User: The target is a lipid/polyisoprenoid-binding YceI-like domain-containing protein from Bacteroidota.

Target sequence: MNNKILRSYFILIIAPLFFSCRGAVKDENQKNASVSAVTAGQKYIIDTKESVVTWEGSMLFGFDEQHIGYVYMSNGGLFIEKDQLVGGAVEIDMRTIEYKDKETKNSPVHHLKSPDFFDVEKFPISTFVITGVESVVNQNLKVTGKLTIKGVTNTITFPAKMEVKDGIVTANGKVMIDRTKWGIRYRSGKFYENLADQTVSDDIDLLMKIVAKK

Starting nanobody sequence: QVQLQESGGGLVQAGGSLRLSCTTSGFTSRRKPYSWFRQAPGEEREFVGAIRWREATTDYADSVEGRFTISRDNAKNTFYLQMNSLKTEDTAVYYCARQFLSSYRSRDEFDVDVWGQGTQVTVSS

Structure prediction before any mutation:
Amino acid sequence: MNNKILRSYFILIIAPLFFSCRGAVKDENQKNASVSAVTAGQKYIIDTKESVVTWEGSMLFGFDEQHIGYVYMSNGGLFIEKDQLVGGAVEIDMRTIEYKDKETKNSPVHHLKSPDFFDVEKFPISTFVITGVESVVNQNLKVTGKLTIKGVTNTITFPAKMEVKDGIVTANGKVMIDRTKWGIRYRSGKFYENLADQTVSDDIDLLMKIVAKK
Amino acid sequence: QVQLQESGGGLVQAGGSLRLSCTTSGFTSRRKPYSWFRQAPGEEREFVGAIRWREATTDYADSVEGRFTISRDNAKNTFYLQMNSLKTEDTAVYYCARQFLSSYRSRDEFDVDVWGQGTQVTVSS
């Protein structure tokens, strides 16, 4: 609702009070963006059983341990026009965070869901909304969008690969995010001193596998 | 910014052996697996094998298992592809690579985050 759709606000009969004319100038300078909110093309519904986000984080405490797991989408869709991605959005159910090693006694899942990290009780849903797509070569794309985690929104851009065949979209994406940009500062070397080998990496590696169907 | 550079390619007779090297420079993460891929003319790039640097554990495509061996040298920041009993179908450009996820076992080239420039291996009959 942040387009030139502020028409109703101008109608508040505060004309000729030109209070917001100057503030809107930057939005009018977006010459290549008839925004990707255009919903031309066919909608493909995210298959929540075949789609998954793989996450990986690490702790630097004296040994370079890797933690890998999964999180799942609860809802979403992609818009495809002439076999090209033109928009979409997904909801990620943070309550589904799970650890790859189901046998471990020291699963990080409880801690990842706690207020120190994702605070899943308060913020059970993360979202990603596509705001731009650039075709690179063949099936390769560069996707830009707004990622909301823990109530904080940041724009990210990442490479993806997509194929459309027989009414099914399959896509893969990969991105490294800095968790501290979403306010997740647990044992971050940027914010706490004297952590030494107890420092938890600020980087979280995400590999997305998406299946969507008409 | 990690860089990977292959060397050791060339022409070899079928049944022969050849060793490729991949030298890593810049920031090198030993938490991530390193791999070899190859691409024959007109074909898609295919997985050859991978090594987990710390454990030195390896994984190989079925077509090369038993003939190819991957190893690494910590002091030189280099890993190797030893190719034995070479066949004409092994002719390809060979690429070394660093995989994106450290714990996920993937043979898909999309899971690679850094590629070398490639080195040609030609196996003559």
């Amino acid at each position: 609702m942040n387009n030139k759709i502020l028409r109703s606000y101008f109608i508040l009969i505060i004309a000729p009070l030109f209070f917001s004319c100057r503030g809107a100038v930057k939005d009018e300078n977006q010459k290549n963006a008839s925004v990707s909110a255009v919903t031309a093309g066919q909608k493909y519904i995210i298959d929540t059983k075949e789609s998954v986000v793989t996450w990986e984080g690490s702790m630097l405490f004296g040994f370079d341990e890797q933690h890998i797991g999964y999180v799942y989408m609860s809802n979403g869709g992609l818009f495809i026009e002439k076999d090209q991605l033109v928009g979409g959005a997904v909801e990620i159910d943070m309550r589904t965070i799970e650890y790859k090693d189901k046998e471990t006694k020291n699963s990080p899942v409880h801690h990842l869901k706690s207020p120190d990290f994702f605070d899943v009780e308060k913020f059970p849903i993360s979202t990603f909304v596509i705001t731009g797509v650039e075709s690179v070569v063949n099936q390769n794309l560069k996707v830009t969008g707004k990622l909301t985690i823990k109530g904080v929104t940041n724009t990210i851009t990442f490479p993806a690969k997509m194929e459309v065949k027989d009414g099914i979209v399959t896509a893969n994406g990969k991105v490294m995010i800095d968790r501290t940009k979403w306010g997740i500062r647990y044992r971050s070397g940027k914010f706490y001193e004297n952590l030494a080998d107890q420092t938890v990496s600020d980087d979280i590696d995400l590999l997305m596998k998406i299946v969507a169907k008409k | 910014q990690v860089q990977l550079q292959e060397s050791g390619g060339g022409l070899v007779q079928a049944g022969g052996s050849l060793r490729l090297s991949c030298t890593t420079s810049g920031f090198t993460s030993r938490r991530k697996p390193y791999s070899w891929f190859r691409q024959a003319p007109g074909e898609e790039r295919e997985f050859v094998g991978a090594i987990r640097w710390r454990e030195a554990t390896t994984d190989y495509a079925d077509s090369v298992e038993g003939r190819f061996t991957i190893s690494r040298d910590n002091a030189k920041n280099t890993f190797y592809l030893q190719m034995n009993s070479l066949k004409t179908e092994d002719t390809a450009v060979y690429y070394c690579a660093r995989q994106f996820l450290s714990s996920y076992r993937s043979r898909d080239e999309f899971d690679v985050d850094v590629w070398g420039q490639g080195t040609q291996v030609t196996v003559s009959s």

All structures and outcomes here are computed predictions, untested by experiment.

What does R31→N/S103→W do to the nanobody?

Expert: Binder R31 forms a salt bridge with target D64 and touches Q66, while binder S103 rests against target I68 and makes a backbone hydrogen bond to K100. The pair is predicted to impair binding, so the parent sequence stays. No reliable pose emerges; lost charge or tryptophan's bulk could be responsible.

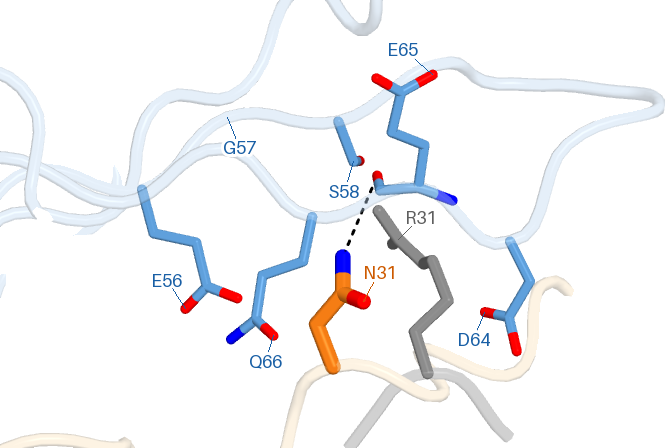
R31→N near target D64 and Q66, with the old side chain gray, the new one orange and target residues blue. The close-ups each come from a single predicted structure, whose polar contacts are dashed; the discussion ignores those that don't recur across predictions.

User: What about S103→L?

Expert: This replaces the same small serine beside target I68. The modelled interaction gets much stronger, and this mutant becomes the parent sequence. Leucine lies against target E56, Q66, H67 and I68, with a backbone hydrogen bond to E56. Its branched, nonpolar side chain probably covers surface that serine leaves open.

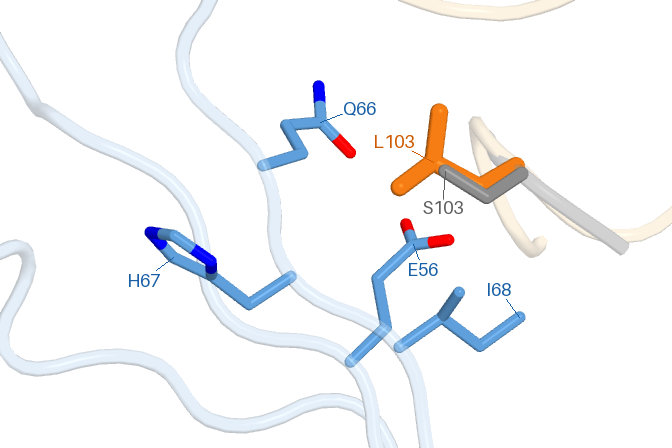
S103→L beside target E56, Q66, H67 and I68.

User: And L103→G?

Expert: Binder L103 spans target E56 and Q66 through I68. Glycine is expected to reduce affinity, so leucine stays. Only the backbone bond to target E56 survives at this position, suggesting that leucine's advantage comes from side-chain packing.

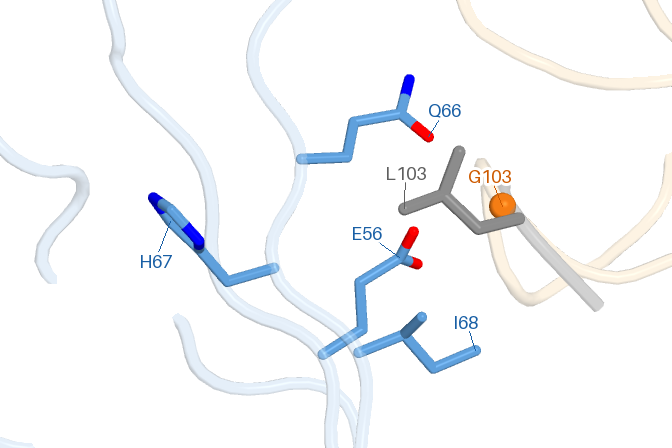
L103→G beside target E56, Q66, H67 and I68.

User: How does E109→D fare?

Expert: Binder E109 has no lasting contact with the target. Predicted binding is essentially unchanged, and the swap is not kept. Aspartate forms a salt bridge with target K161, but the attraction may only repay the cost of displacing water from the charges.

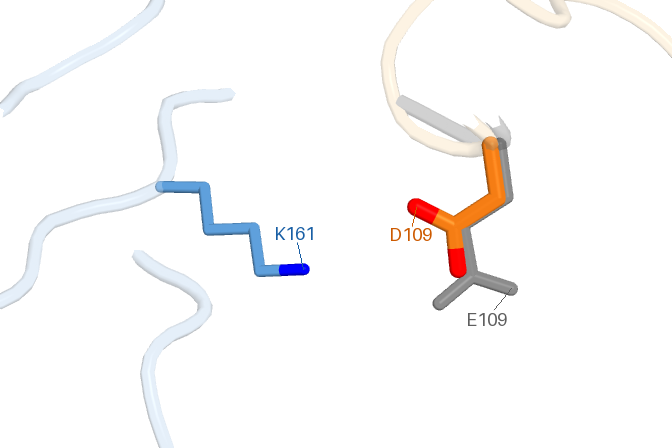
E109→D with target K161.

User: What happens with L103→T/F110→L?

Expert: Binder L103 covers the target patch around H67. Binder F110 lies across target strand residues P159 to K161 and N172 to K174, with a backbone hydrogen bond to K174. This mutant is predicted to impair binding severely and is dropped. Its placement is uncertain. Both side chains shrink, plausibly losing packing, but their effects cannot be separated.

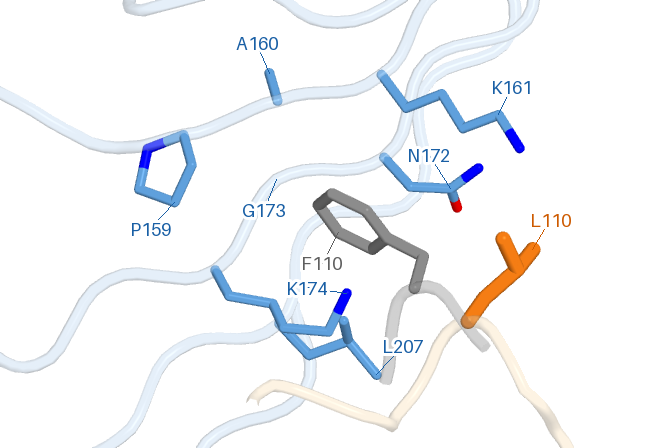
F110→L among target P159, A160, K161, N172, G173 and K174.

User: What about R31→Q/Y104→F?

Expert: Binder R31 pairs with target D64, and binder Y104 leans on target L207. The modelled interaction gets weaker, leaving the parent sequence unchanged. Glutamine hydrogen-bonds to target D64 and Q66, but phenylalanine finds no steady partner, and binder L103 shifts from target Q66 and H67 toward K100. Losing the salt bridge or disturbing the packing could each contribute.

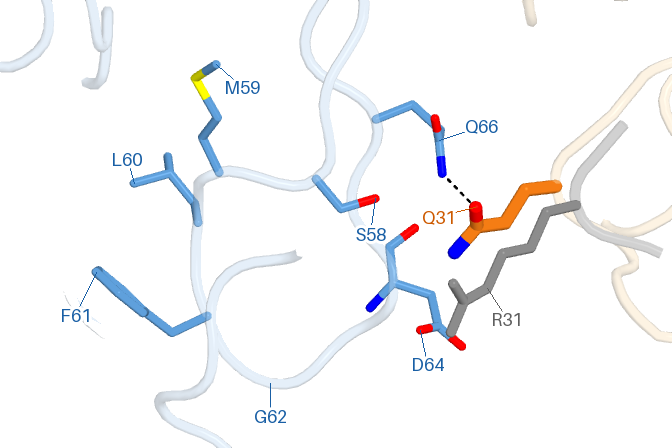
R31→Q near target L60, D64 and Q66.

User: What does D111→S do?

Expert: Binder D111 sits against target L207. Serine is expected to reduce affinity sharply, so aspartate stays. The new residue makes no persistent target contact. That loss seems small for such an effect, so aspartate may also help through its charge or by shaping the binder's CDR3 loop.

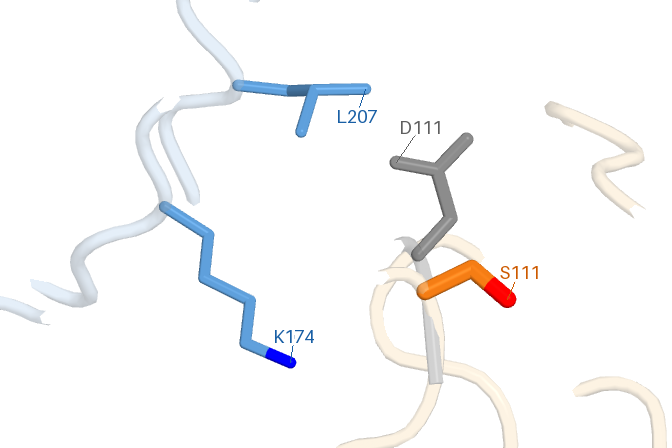
D111→S near target K174 and L207.

User: How about R30→K/E55→G/D113→N?

Expert: Binder R30 and E55 have no stable target partners, and binder D113 only grazes target K174. Together the swaps are predicted to improve binding, and all three enter the parent sequence. Binder K30 forms salt bridges with target D203 and D205, and binder K32 gains one with target E56. Binder G55 stays out of contact, and N113 remains marginal. Better charge pairing is a plausible reason, though no swap is isolated here.

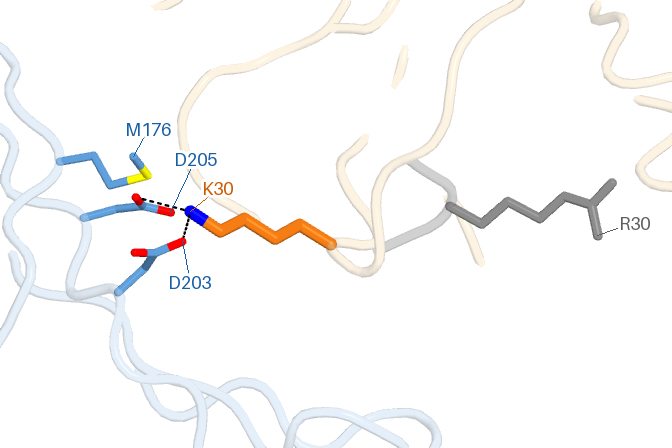
R30→K near target M176, D203 and D205, with the old binder overlaid on the new pose.

User: And N113→D on its own?

Expert: Binder N113 just brushes target K174. With aspartate restored, the modelled interaction gets weaker, so asparagine stays. Aspartate makes equally little contact, while binder K32 loses its bridge to target E56 and binder F110 leaves target L207. The effect may be indirect, since the local contacts do not explain it.

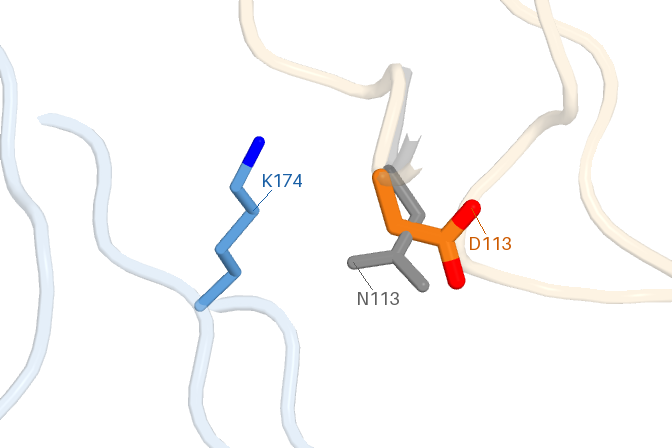
N113→D beside target K174.

User: What comes of K30→R/V112→Y?

Expert: Binder K30 pairs with target D203 and D205, and binder V112 makes a backbone hydrogen bond to target K174. This combination is expected to reduce affinity greatly and is set aside. Tyrosine keeps the backbone bond, but arginine leaves those aspartates and merely skims target D64. The lost salt bridges may matter, though tyrosine could also be responsible.

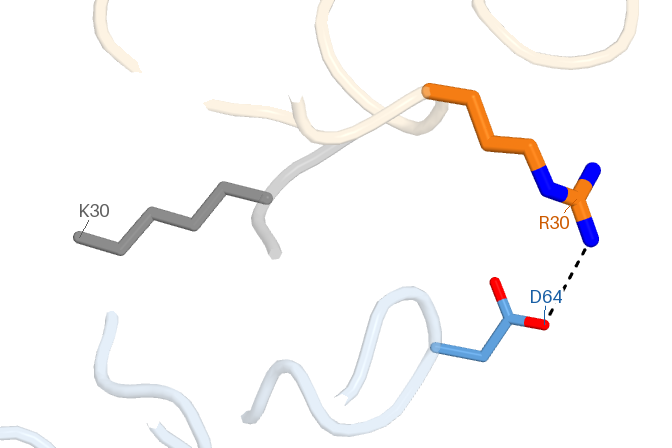
K30→R near target D64, with the old binder overlaid on the new pose.

User: What about R54→S/F100→Q/N113→L?

Expert: Binder R54 forms a salt bridge with target D64, binder F100 covers target K174, V175 and D205, and binder N113 scarcely reaches target K174. The modelled interaction gets far weaker, and the parent sequence stands. There is no dependable pose to inspect. Removing both a charge pair and an aromatic contact is probably costly, but no single swap can be blamed.

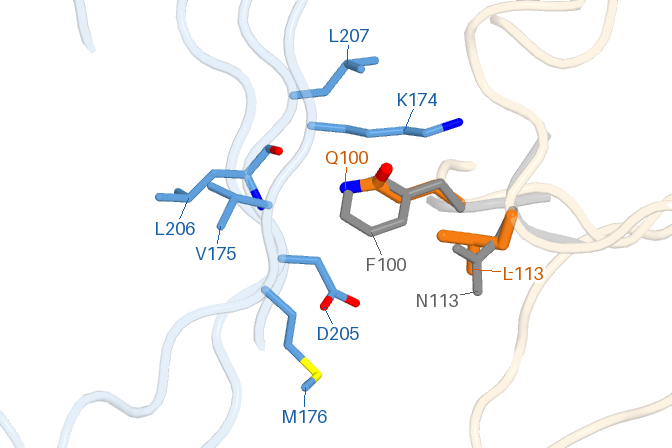
F100→Q/N113→L near target K174, V175 and D205, with the mutant overlaid on the parent's pose.

User: How does L101→R/F110→H do?

Expert: Binder L101 touches target T54, D205 and L207, while binder F110 covers the target strands around A160 and G173. The swaps are predicted to impair binding heavily, and neither is kept. The mutant cannot be placed with confidence. Both replacements are more polar, which may suit these packing sites poorly.

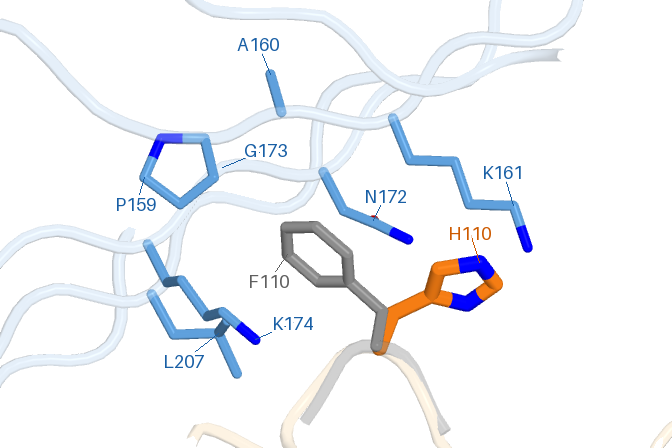
F110→H near target P159 to K161 and N172 to K174, with the mutant overlaid on the parent's pose.

User: And R31→K/K32→Y/L101→P?

Expert: In this parent sequence, binder R31 has a backbone hydrogen bond to target Q66, binder K32 bridges target E56 and D205, and binder L101 touches target T54, D205 and L207. The mutant is expected to reduce affinity substantially and is discarded. Its contacts are uncertain. Tyrosine removes a charge between acidic residues, and proline may distort CDR3; either could account for the result.

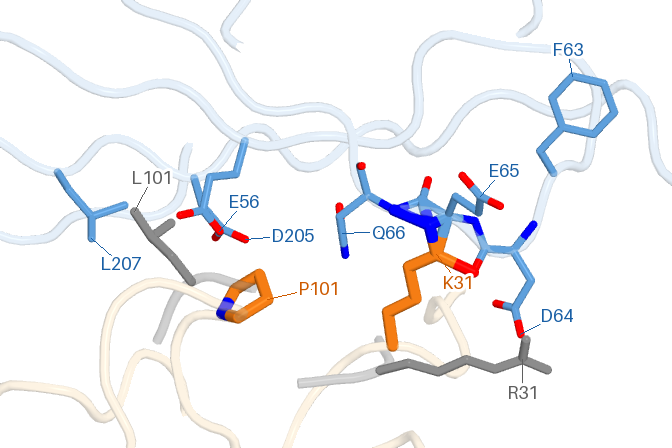
R31→K/L101→P near target E56, D64, Q66, D205 and L207.

User: What does V112→Y do alone?

Expert: Binder V112 meets target K174 through a backbone hydrogen bond. The modelled interaction gets much weaker, so the parent sequence is unchanged. That bond persists, yet binder K30 loses its salt bridges to target D203 and D205. In this setting, the larger ring may shift how the nanobody sits. The earlier K30→R/V112→Y result therefore need not reflect arginine.

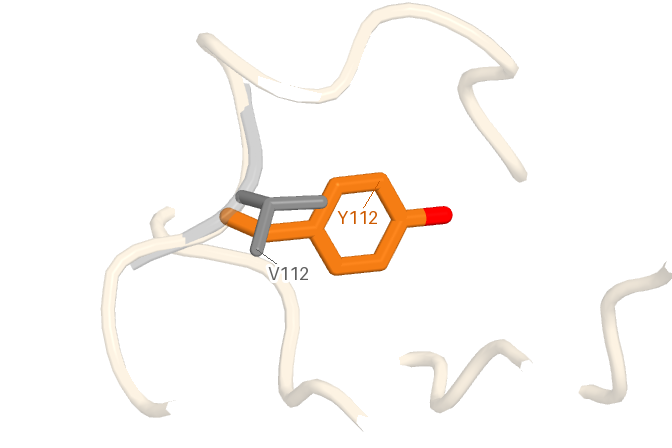
V112→Y, with no target residue near enough to draw.

User: What about V112→Y/N113→D?

Expert: Both binder residues face target K174, V112 through its backbone bond and N113 only glancingly. The pair is expected to enhance affinity and joins the parent sequence, although each swap alone is unfavorable. Their own contacts stay the same and do not explain the reversal. Elsewhere, binder L101 and L103 regain contacts with target E56, and L103 with target Q66, while binder K30 loses target D203 and binder K32 loses target E56. The neighboring swaps may jointly reseat CDR3.

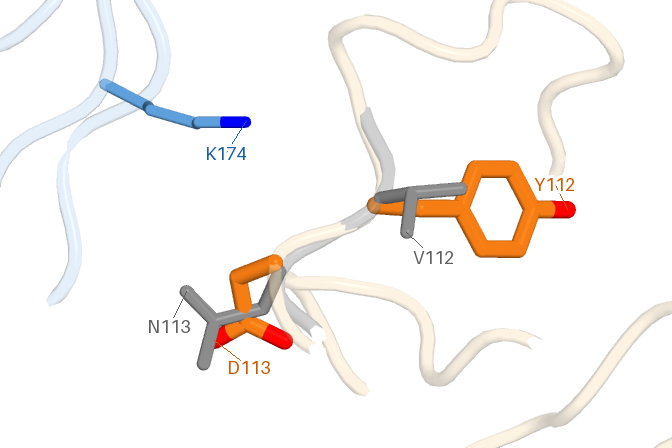
V112→Y/N113→D beside target K174.

User: How does R31→I/R54→Y/D111→S fare?

Expert: Binder R31 and R54 both form salt bridges with target D64, while binder D111 touches target L207 and pairs with K209. This mutant is predicted to impair binding markedly and is not kept. Isoleucine reaches target F63, but tyrosine and serine hold no steady contacts. Lost charge pairing is a likely cause, though D111→S, already very costly alone in an earlier parent sequence, may suffice.

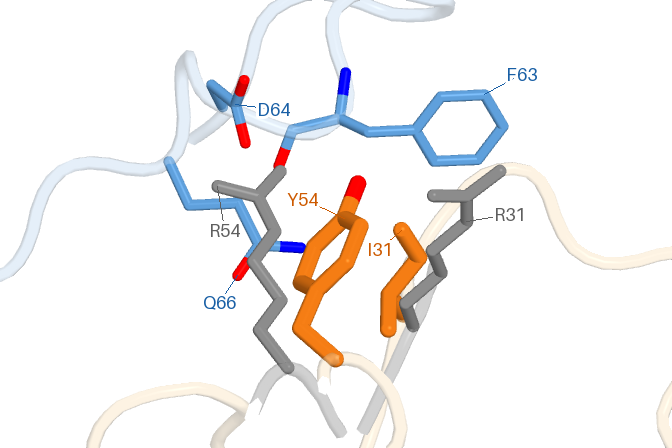
R31→I/R54→Y near target F63, D64 and Q66.

User: Which design ranks best overall?

Expert: The one carrying R30→K/E55→G/S103→L/V112→Y, with position 113 back at its starting aspartate. It is predicted to bind far better than the start, with a confidently modelled interface.

Its sequence is: QVQLQESGGGLVQAGGSLRLSCTTSGFTSKRKPYSWFRQAPGEEREFVGAIRWRGATTDYADSVEGRFTISRDNAKNTFYLQMNSLKTEDTAVYYCARQFLSLYRSRDEFDYDVWGQGTQVTVSS

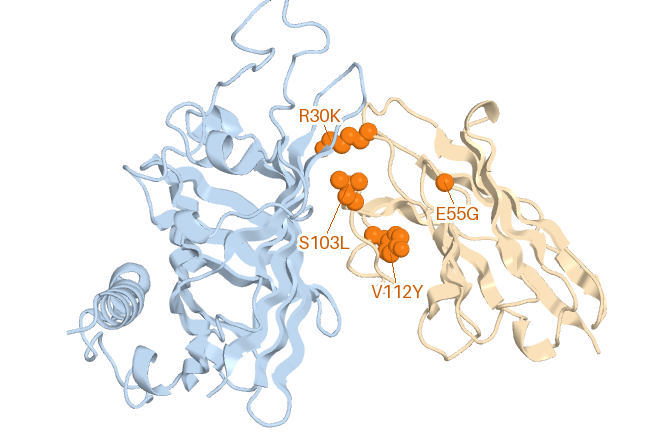
The final complex, with the target pale blue, the binder pale orange and side chains that differ from the start as orange spheres.

User: What does this target want from a binder?

Expert: The predictions favor nonpolar CDR3 side chains laid across the target's strands. Leucine at binder 103, against target Q66 to I68, has the clearest support, outranking serine and glycine. Binder F100, L101, Y104 and F110 supply further aromatic and aliphatic packing, although they are changed only in combinations. Binder S102 adds hydrogen bonds to target E56 and Q66.

Around that core, the predictions favor complementary charges: binder K30 near target D205, binder R31 and R54 near target D64, and especially aspartate at binder 111, beside target L207 and K209. They argue against shrinking the packing residues, making them polar or stripping those charges, though an extra salt bridge need not help. Binder positions 112 and 113 are best chosen together: valine does better with asparagine, tyrosine with aspartate ranks highest, and tyrosine with asparagine is the pairing to avoid.